The target is small ribosomal subunit protein bS6 from Spirochaetales, or possibly one domain of it.

Target sequence: MRLYELVCAFRVQEGRDAAGIEAVKQILSDAEAVITSEDDMGDREFAYEVKKETRGRYRLFTVQLNQEKLPGIEEALKLHSEVLRFLFVLKEK

Starting minibinder, 85 residues: SLSPEDLEFLEVMLDGAQGGSLDEFLSRIADYAKNNNFSKARKKRAKSLLEKMKDYFRKIFKAKSGVSDEEFDEKVDEFIKKVLQ

The predicted pose of the binder on its target:
Amino acid sequence: MRLYELVCAFRVQEGRDAAGIEAVKQILSDAEAVITSEDDMGDREFAYEVKKETRGRYRLFTVQLNQEKLPGIEEALKLHSEVLRFLFVLKEK
Amino acid sequence: SLSPEDLEFLEVMLDGAQGGSLDEFLSRIADYAKNNNFSKARKKRAKSLLEKMKDYFRKIFKAKSGVSDEEFDEKVDEFIKKVLQ
Repeated sequence: MRLYELVCAFRVQEGRDAAGIEAVKQILSDAEAVITSEDDMGDREFAYEVKKETRGRYRLFTVQLNQEKLPGIEEALKLHSEVLRFLFVLKEK
Repeated sequence: SLSPEDLEFLEVMLDGAQGGSLDEFLSRIADYAKNNNFSKARKKRAKSLLEKMKDYFRKIFKAKSGVSDEEFDEKVDEFIKKVLQ
């Protein structure tokens, strides 16, 4: 199990970020990952349109997960329409 | 931990990787660092983030442009030495 920081951007329209957050949590749960913290990182404009959106609501998840599961998690996040962007950064211990 | 400033830098990298070649990606990071007058400490932080994300960007440019792991690592390591140190 390794500790990661997962940055996600979600759609900002009236509560749409809740659907994206739930999707991320379900995908992580299915891979037996454990969320240890969450932080709202605010809304930001994208330089280029992403999935027809020009801005996103960012959230930071700190997650313990099995590194072997990471490719499957990344594929699921990439395909989900409510997840505009995502990025994993390995967190040092 | 990732800060709001770190998030801004990560966005510059993500935007650069979406739009262009590996050379254009690195040039965009260099321009951002120059335009924002990165301090020594901020360069060190940017270096750390880019190194942690090497595998992520390596996969993108391999799939997108056929860049080998060796070419990617050589170009990124040279960039770090010249621009972020």

The site spans target strands carrying M41, R44, Y58 and R85 through L90, a loop with A47 and Y48, and helical residues including L70, E74 and K78. All structures and binding changes here are computed predictions, and none has been confirmed by measurement. Every edit is to the binder, and each mutant is compared with the parent sequence, the best design up to that point.

Problem: What does P4E/L7W do in the binder's first helix?

Solution: It is predicted to diminish binding greatly. In the parent, the P4 backbone hydrogen-bonds to target R44, and L7 nestles against target M41, R44 and Y58. The mutant cannot be placed reliably. Tryptophan may be too bulky here, but the two edits cannot be separated.

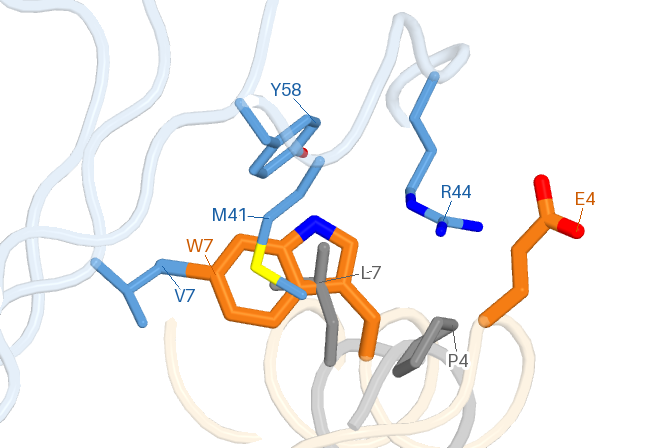
P4E/L7W near target M41, R44 and Y58, with old side chains gray, new ones orange and target residues blue. Each close-up shows one of several predicted models, with close polar atoms joined by dashes; the discussion ignores those that don't recur across predictions.

Problem: How does L10M/K52F compare with the parent sequence?

Solution: Predicted affinity falls. L10, in helix 1, rests on target L87, while K52, in helix 3, only grazes target V89, L90 and E92. Both replacements are hydrophobic, but no dependable binding arrangement emerges to show which is responsible.

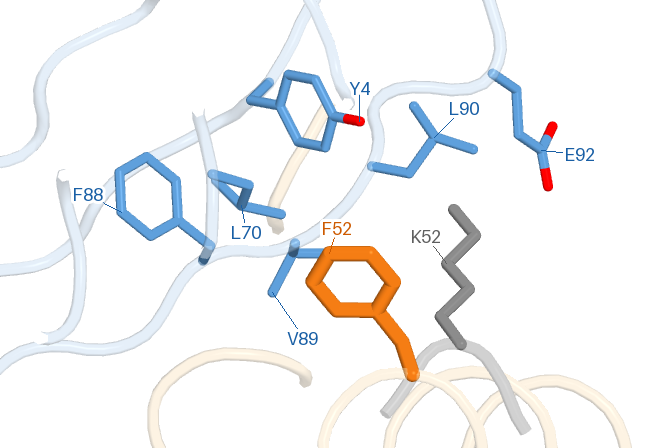
K52F near target F88, V89, L90 and E92.

Problem: What follows from S1D/D15E?

Solution: The result is a predicted loss. S1, at the binder's tip, hydrogen-bonds to target K91. D15, in helix 1, lies against target A47 and Y48 and forms a salt bridge with target R85. Glutamate keeps that charge with a longer reach, but the mutant's placement is too uncertain to say what survives.

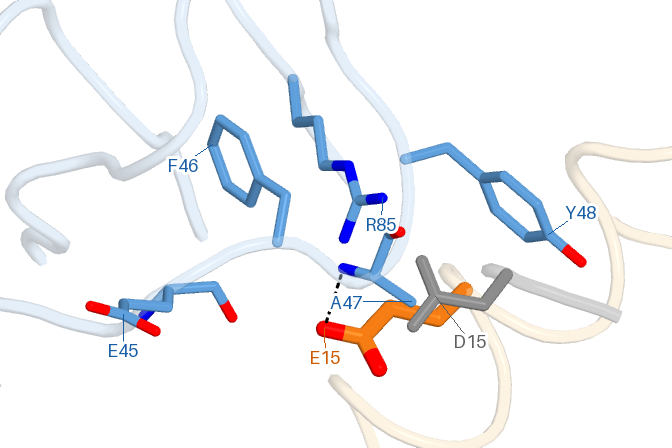
D15E near target A47, Y48 and R85.

Problem: What is the effect of L7R?

Solution: It is expected to reduce affinity sharply, and the binder has no reliable position. Leucine's nonpolar contact with target M41, R44 and Y58 probably matters, and arginine would bring a positive charge close to that of R44.

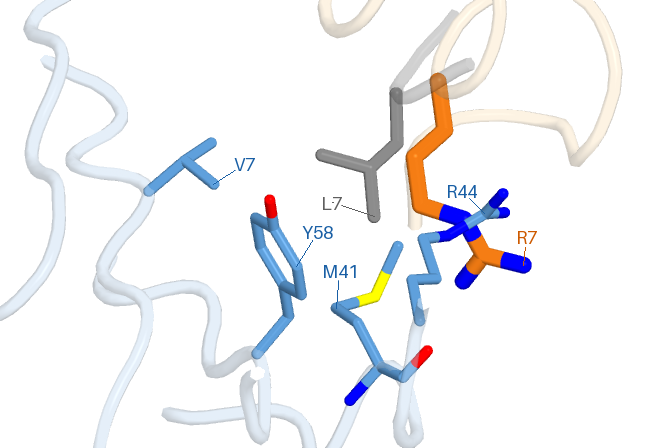
L7R laid onto the parent's pose, near target M41, R44 and Y58.

Problem: How does M53Q/I80K fare?

Solution: It is predicted to strengthen binding and becomes the parent sequence. M53, in helix 3, lies on target L87 and V89. Glutamine keeps the L87 contact and adds a hydrogen bond to the target's F88 backbone, while binder K52 gains one to the L90 backbone. Position 80, in helix 4, has no lasting target contact either way. The new bonds are a plausible explanation, though this pair does not isolate Q53.

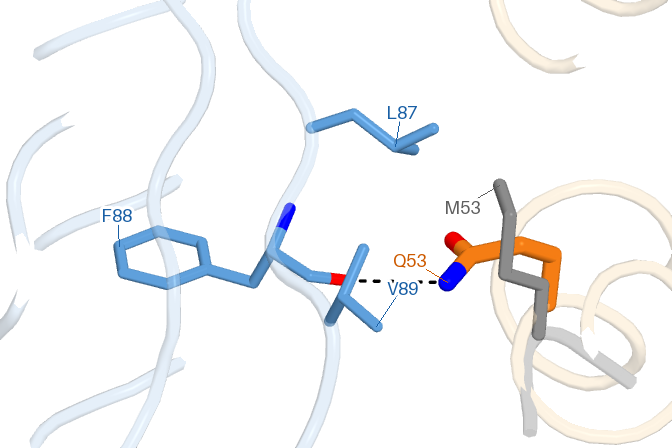
M53Q beside target L87, F88 and V89.

Problem: What happens with L10A/K59V?

Solution: Predicted affinity falls steeply. A10 still touches target L87, and V59, in helix 3, meets target Q67, L70 and P71, where lysine only brushed E74. The binder shifts, gaining contacts through E11 and K52 but losing those of L2 with target E5 and L14 with target R85. These exchanges do not clearly explain the outcome, and added contacts are evidently no guarantee of improvement.

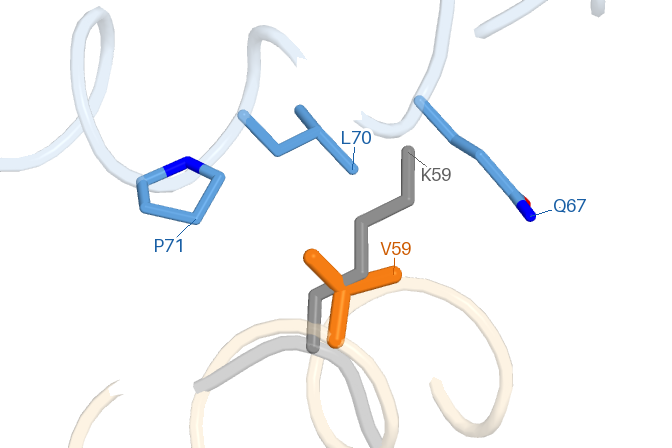
K59V near target Q67, L70 and P71, with the old binder laid onto the new pose.

Problem: What does S3D/D15E change?

Solution: It brings a large predicted loss. Position 3, in the opening loop, stays clear of the target. E15 preserves aspartate's salt bridge to target R85 and hydrogen bond to the A47 backbone, but binder Q18 loses its bond to the target's E49 backbone. The longer side chain may disturb the fit along this loop, although so small a change in contacts hardly explains the size of the effect.

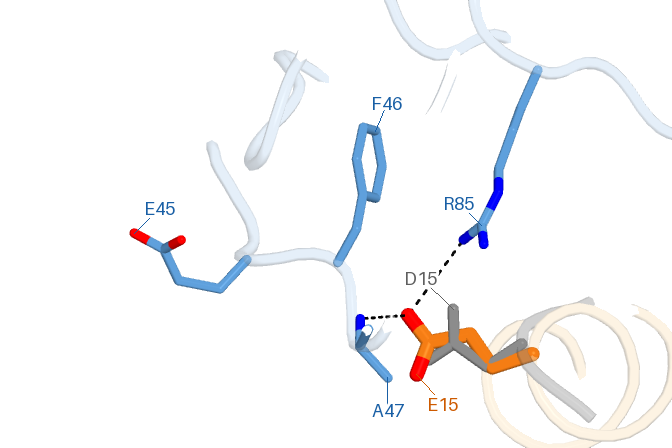
D15E near target F46, A47 and R85.

Problem: What does S3D/L14A change?

Solution: It is predicted to boost binding greatly, and both edits are carried forward. D3 makes no persistent contact. In helix 1, L14 leans on target R85, whereas A14 sits on target L87. The binder shifts: L2 leaves target E5 and V89, L10 reaches V89, and E11 settles against R85 and L87. The small alanine may let the helix seat better on the strand, but it is never tested without S3D.

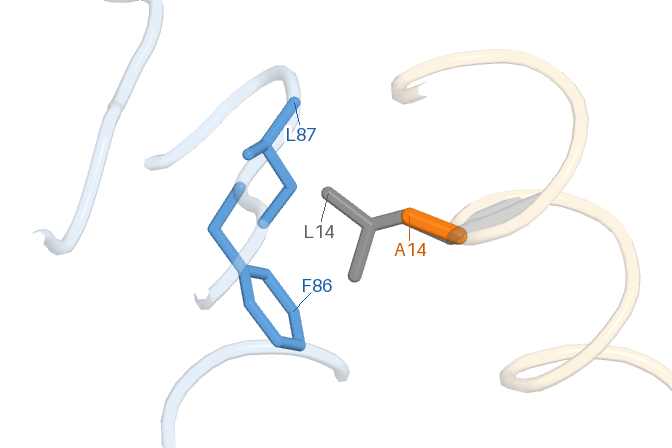
L14A beside target F86 and L87, with the old binder laid onto the new pose.

Problem: How does the design respond to Y56R?

Solution: The edit is predicted to weaken binding severely. Y56, in helix 3, fits against target L70, E74 and F88 and hydrogen-bonds to E74. Arginine could in principle pair with E74, yet the mutant finds no convincing placement, suggesting that the aromatic ring matters more than an opposite charge.

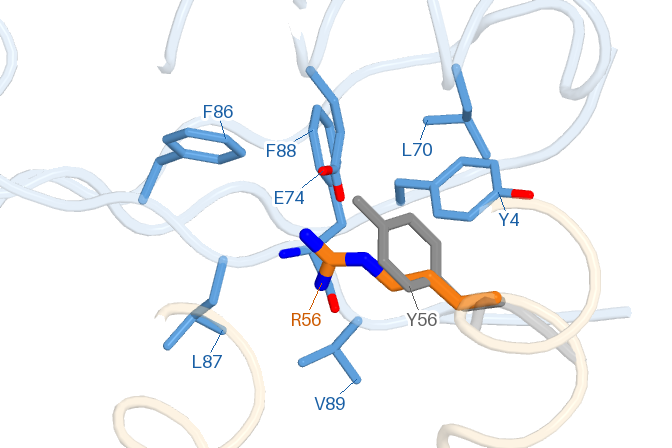
Y56R laid onto the parent's pose, near target L70, E74 and F88.

Problem: What comes of E8D/L10K in helix 1?

Solution: It is expected to reduce affinity substantially. E8 makes only slight contact with target A47, while L10 covers target L87 and V89. A charged lysine would suit that nonpolar patch poorly, but with paired edits and no trustworthy bound structure, this remains an inference.

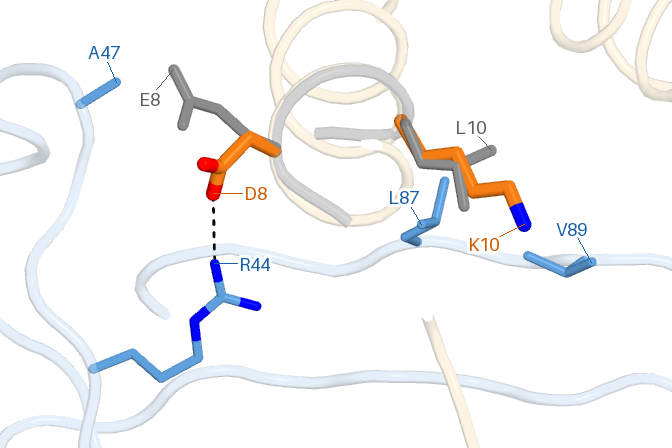
E8D/L10K near target A47, L87 and V89.

Problem: How does L7Q/Q18M perform?

Solution: The predicted loss is large, and the mutant's position is unresolved. In the parent, L7 rests against target R44 and Y58. Q18, further along helix 1, contacts target K78 and F86 and hydrogen-bonds to the F86 backbone. The edits make a nonpolar contact polar and remove a hydrogen-bonding amide, and either could be costly.

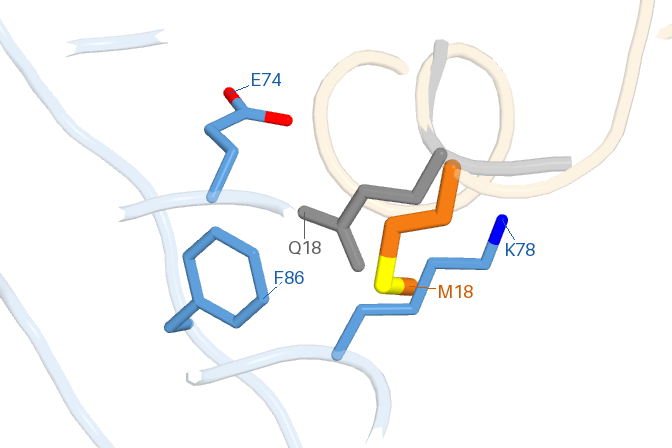
Q18M laid onto the parent's pose, near target K78 and F86.

Problem: What does E11V do in the middle of helix 1?

Solution: Predicted affinity drops sharply. E11 hydrogen-bonds to target Y58, forms a salt bridge with R85 and lies against L87. Valine instead meets target M41, R44 and Y58 as the binder shifts. Binder Q18 loses its bond to the target's F86 backbone, and binder Y56 loses target L70. Position 11 seems to need a longer, polar side chain to hold the helix in place.

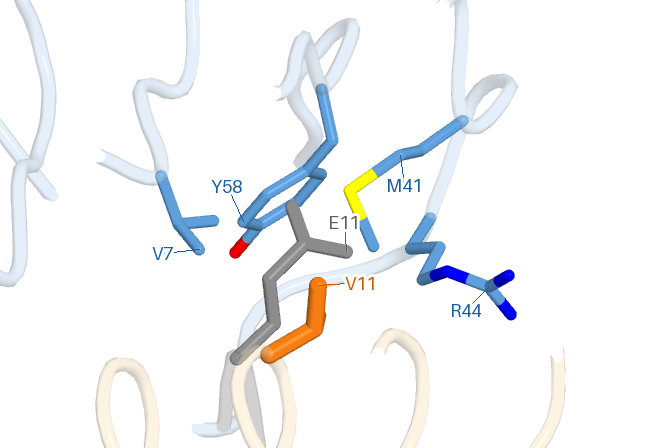
E11V near target M41, R44 and Y58, with the old binder laid onto the new pose.

Problem: What does E11Q do at the same position?

Solution: It is expected to enhance affinity and joins the parent sequence. Glutamine gives up the Y58 bond and R85 salt bridge, but stays against target R85 and L87 and hydrogen-bonds to the F86 backbone. Binder E8 now pairs with R85 and bonds to the target's A47 backbone, while L10, K59 and I60 lose some contacts. Unlike glutamate, the amide can donate a hydrogen bond, and its neutrality may free R85 for E8.

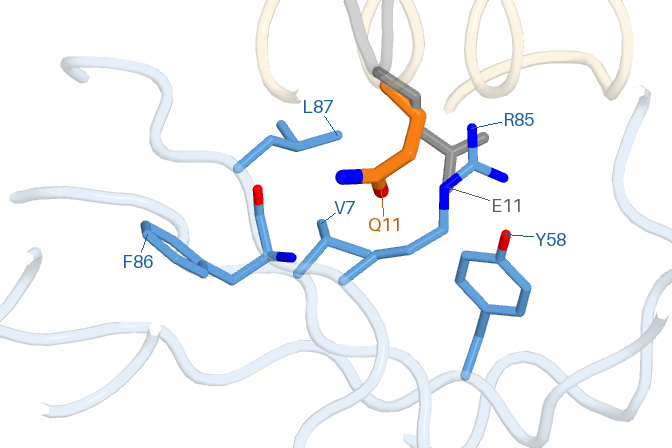
E11Q near target Y58, R85, F86 and L87.

Problem: What is the result of E8Q/I60M?

Solution: It is predicted to diminish binding markedly. Q8 holds no stable target contact, forfeiting glutamate's salt bridge to R85 and bond to the A47 backbone. Binder L7 and V12 also lose target Y58 and Y48, respectively, though L10 regains V89. Position 60, in helix 3, only skims target E74 before and after, so the missing charge is the likelier, though unproven, cause.

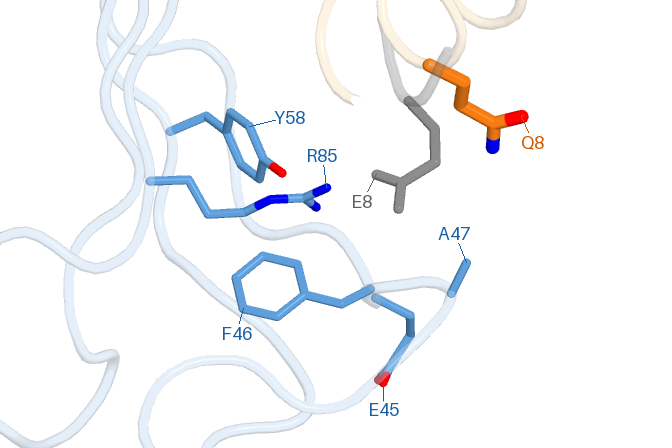
E8Q near target A47, Y58 and R85.

Problem: How does L7R behave in the current parent sequence?

Solution: Predicted affinity falls a long way. Leucine lies against target R44 and Y58, whereas arginine merely grazes M41. Binder E8 loses target A47 and Q11 loses target L87, and new contacts by Q18, K59 and I60 apparently do not compensate. L7 seems to support its neighbors' contacts as well as its own.

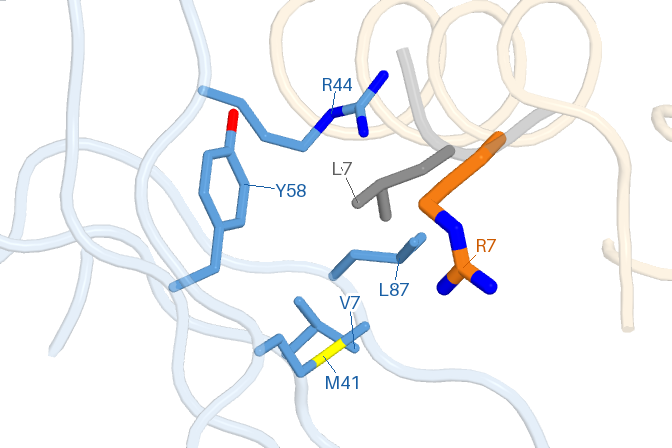
L7R near target M41, R44 and Y58.

Problem: What about L7R/Q18D?

Solution: This pair is predicted to weaken binding greatly, with no credible placement. Besides removing leucine from target R44 and Y58, it replaces the amide that bonds to the target's F86 backbone. Aspartate might attract nearby target K78, but it does not rescue L7R, and its own effect is unknown.

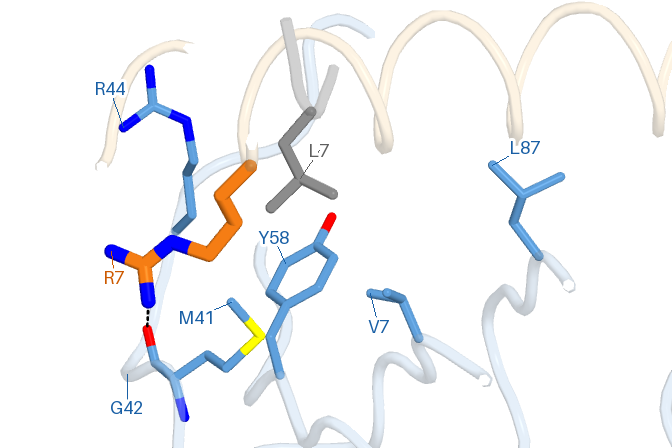
L7R near target M41, R44 and Y58.

Problem: What happens when Q53M restores the starting residue?

Solution: The predicted loss is large. Q53 hydrogen-bonds to the target's F88 backbone and touches V89. Methionine's side chain cannot make a comparable bond, and the mutant's position becomes uncertain. This single edit shows that glutamine is favored here, probably for that bond.

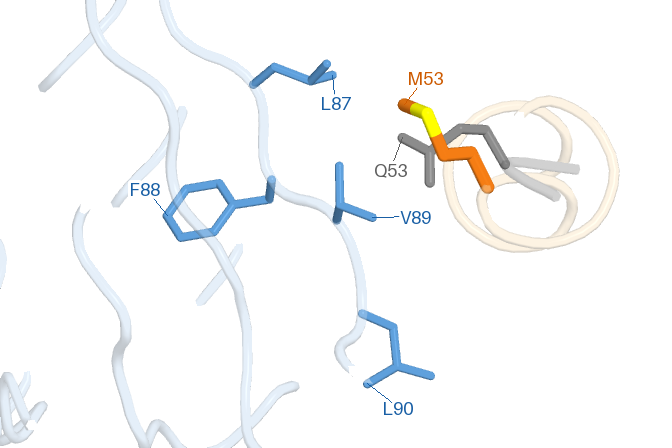
Q53M near target L87, F88 and V89.

The best design carries S3D/E11Q/L14A/M53Q/I80K. It has a confidently modelled interface and is predicted to bind far more strongly than the start.

Final sequence: SLDPEDLEFLQVMADGAQGGSLDEFLSRIADYAKNNNFSKARKKRAKSLLEKQKDYFRKIFKAKSGVSDEEFDEKVDEFKKKVLQ

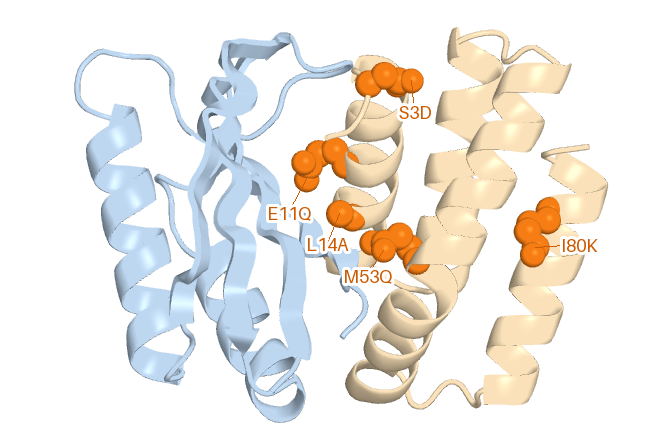
The final complex, with the target pale blue, the binder pale orange and side chains that differ from the start as orange spheres.

The predictions favor a binder whose first and third helices meet the target strand from R85 to V89 with both nonpolar contacts and backbone hydrogen bonds. Glutamines at binder positions 11 and 18 bond to the F86 backbone, and one at 53 bonds to the F88 backbone. Single edits support leucine at 7 against target R44 and Y58, tyrosine at 56 against target E74 and F88, and the glutamines at 11 and 53.

With evidence only from paired edits, the predictions also favor Q18, leucine at 10 and a small alanine at 14 over target L87, and the acidic E8 and D15 paired with target R85. Binder V12, R28 and Y32 meet the target's A47–Y48 loop but are untested. The changes to avoid most clearly are arginine at 7 or 56, valine at 11 and methionine at 53, while both mutants that lengthen D15 to glutamate also show a predicted loss.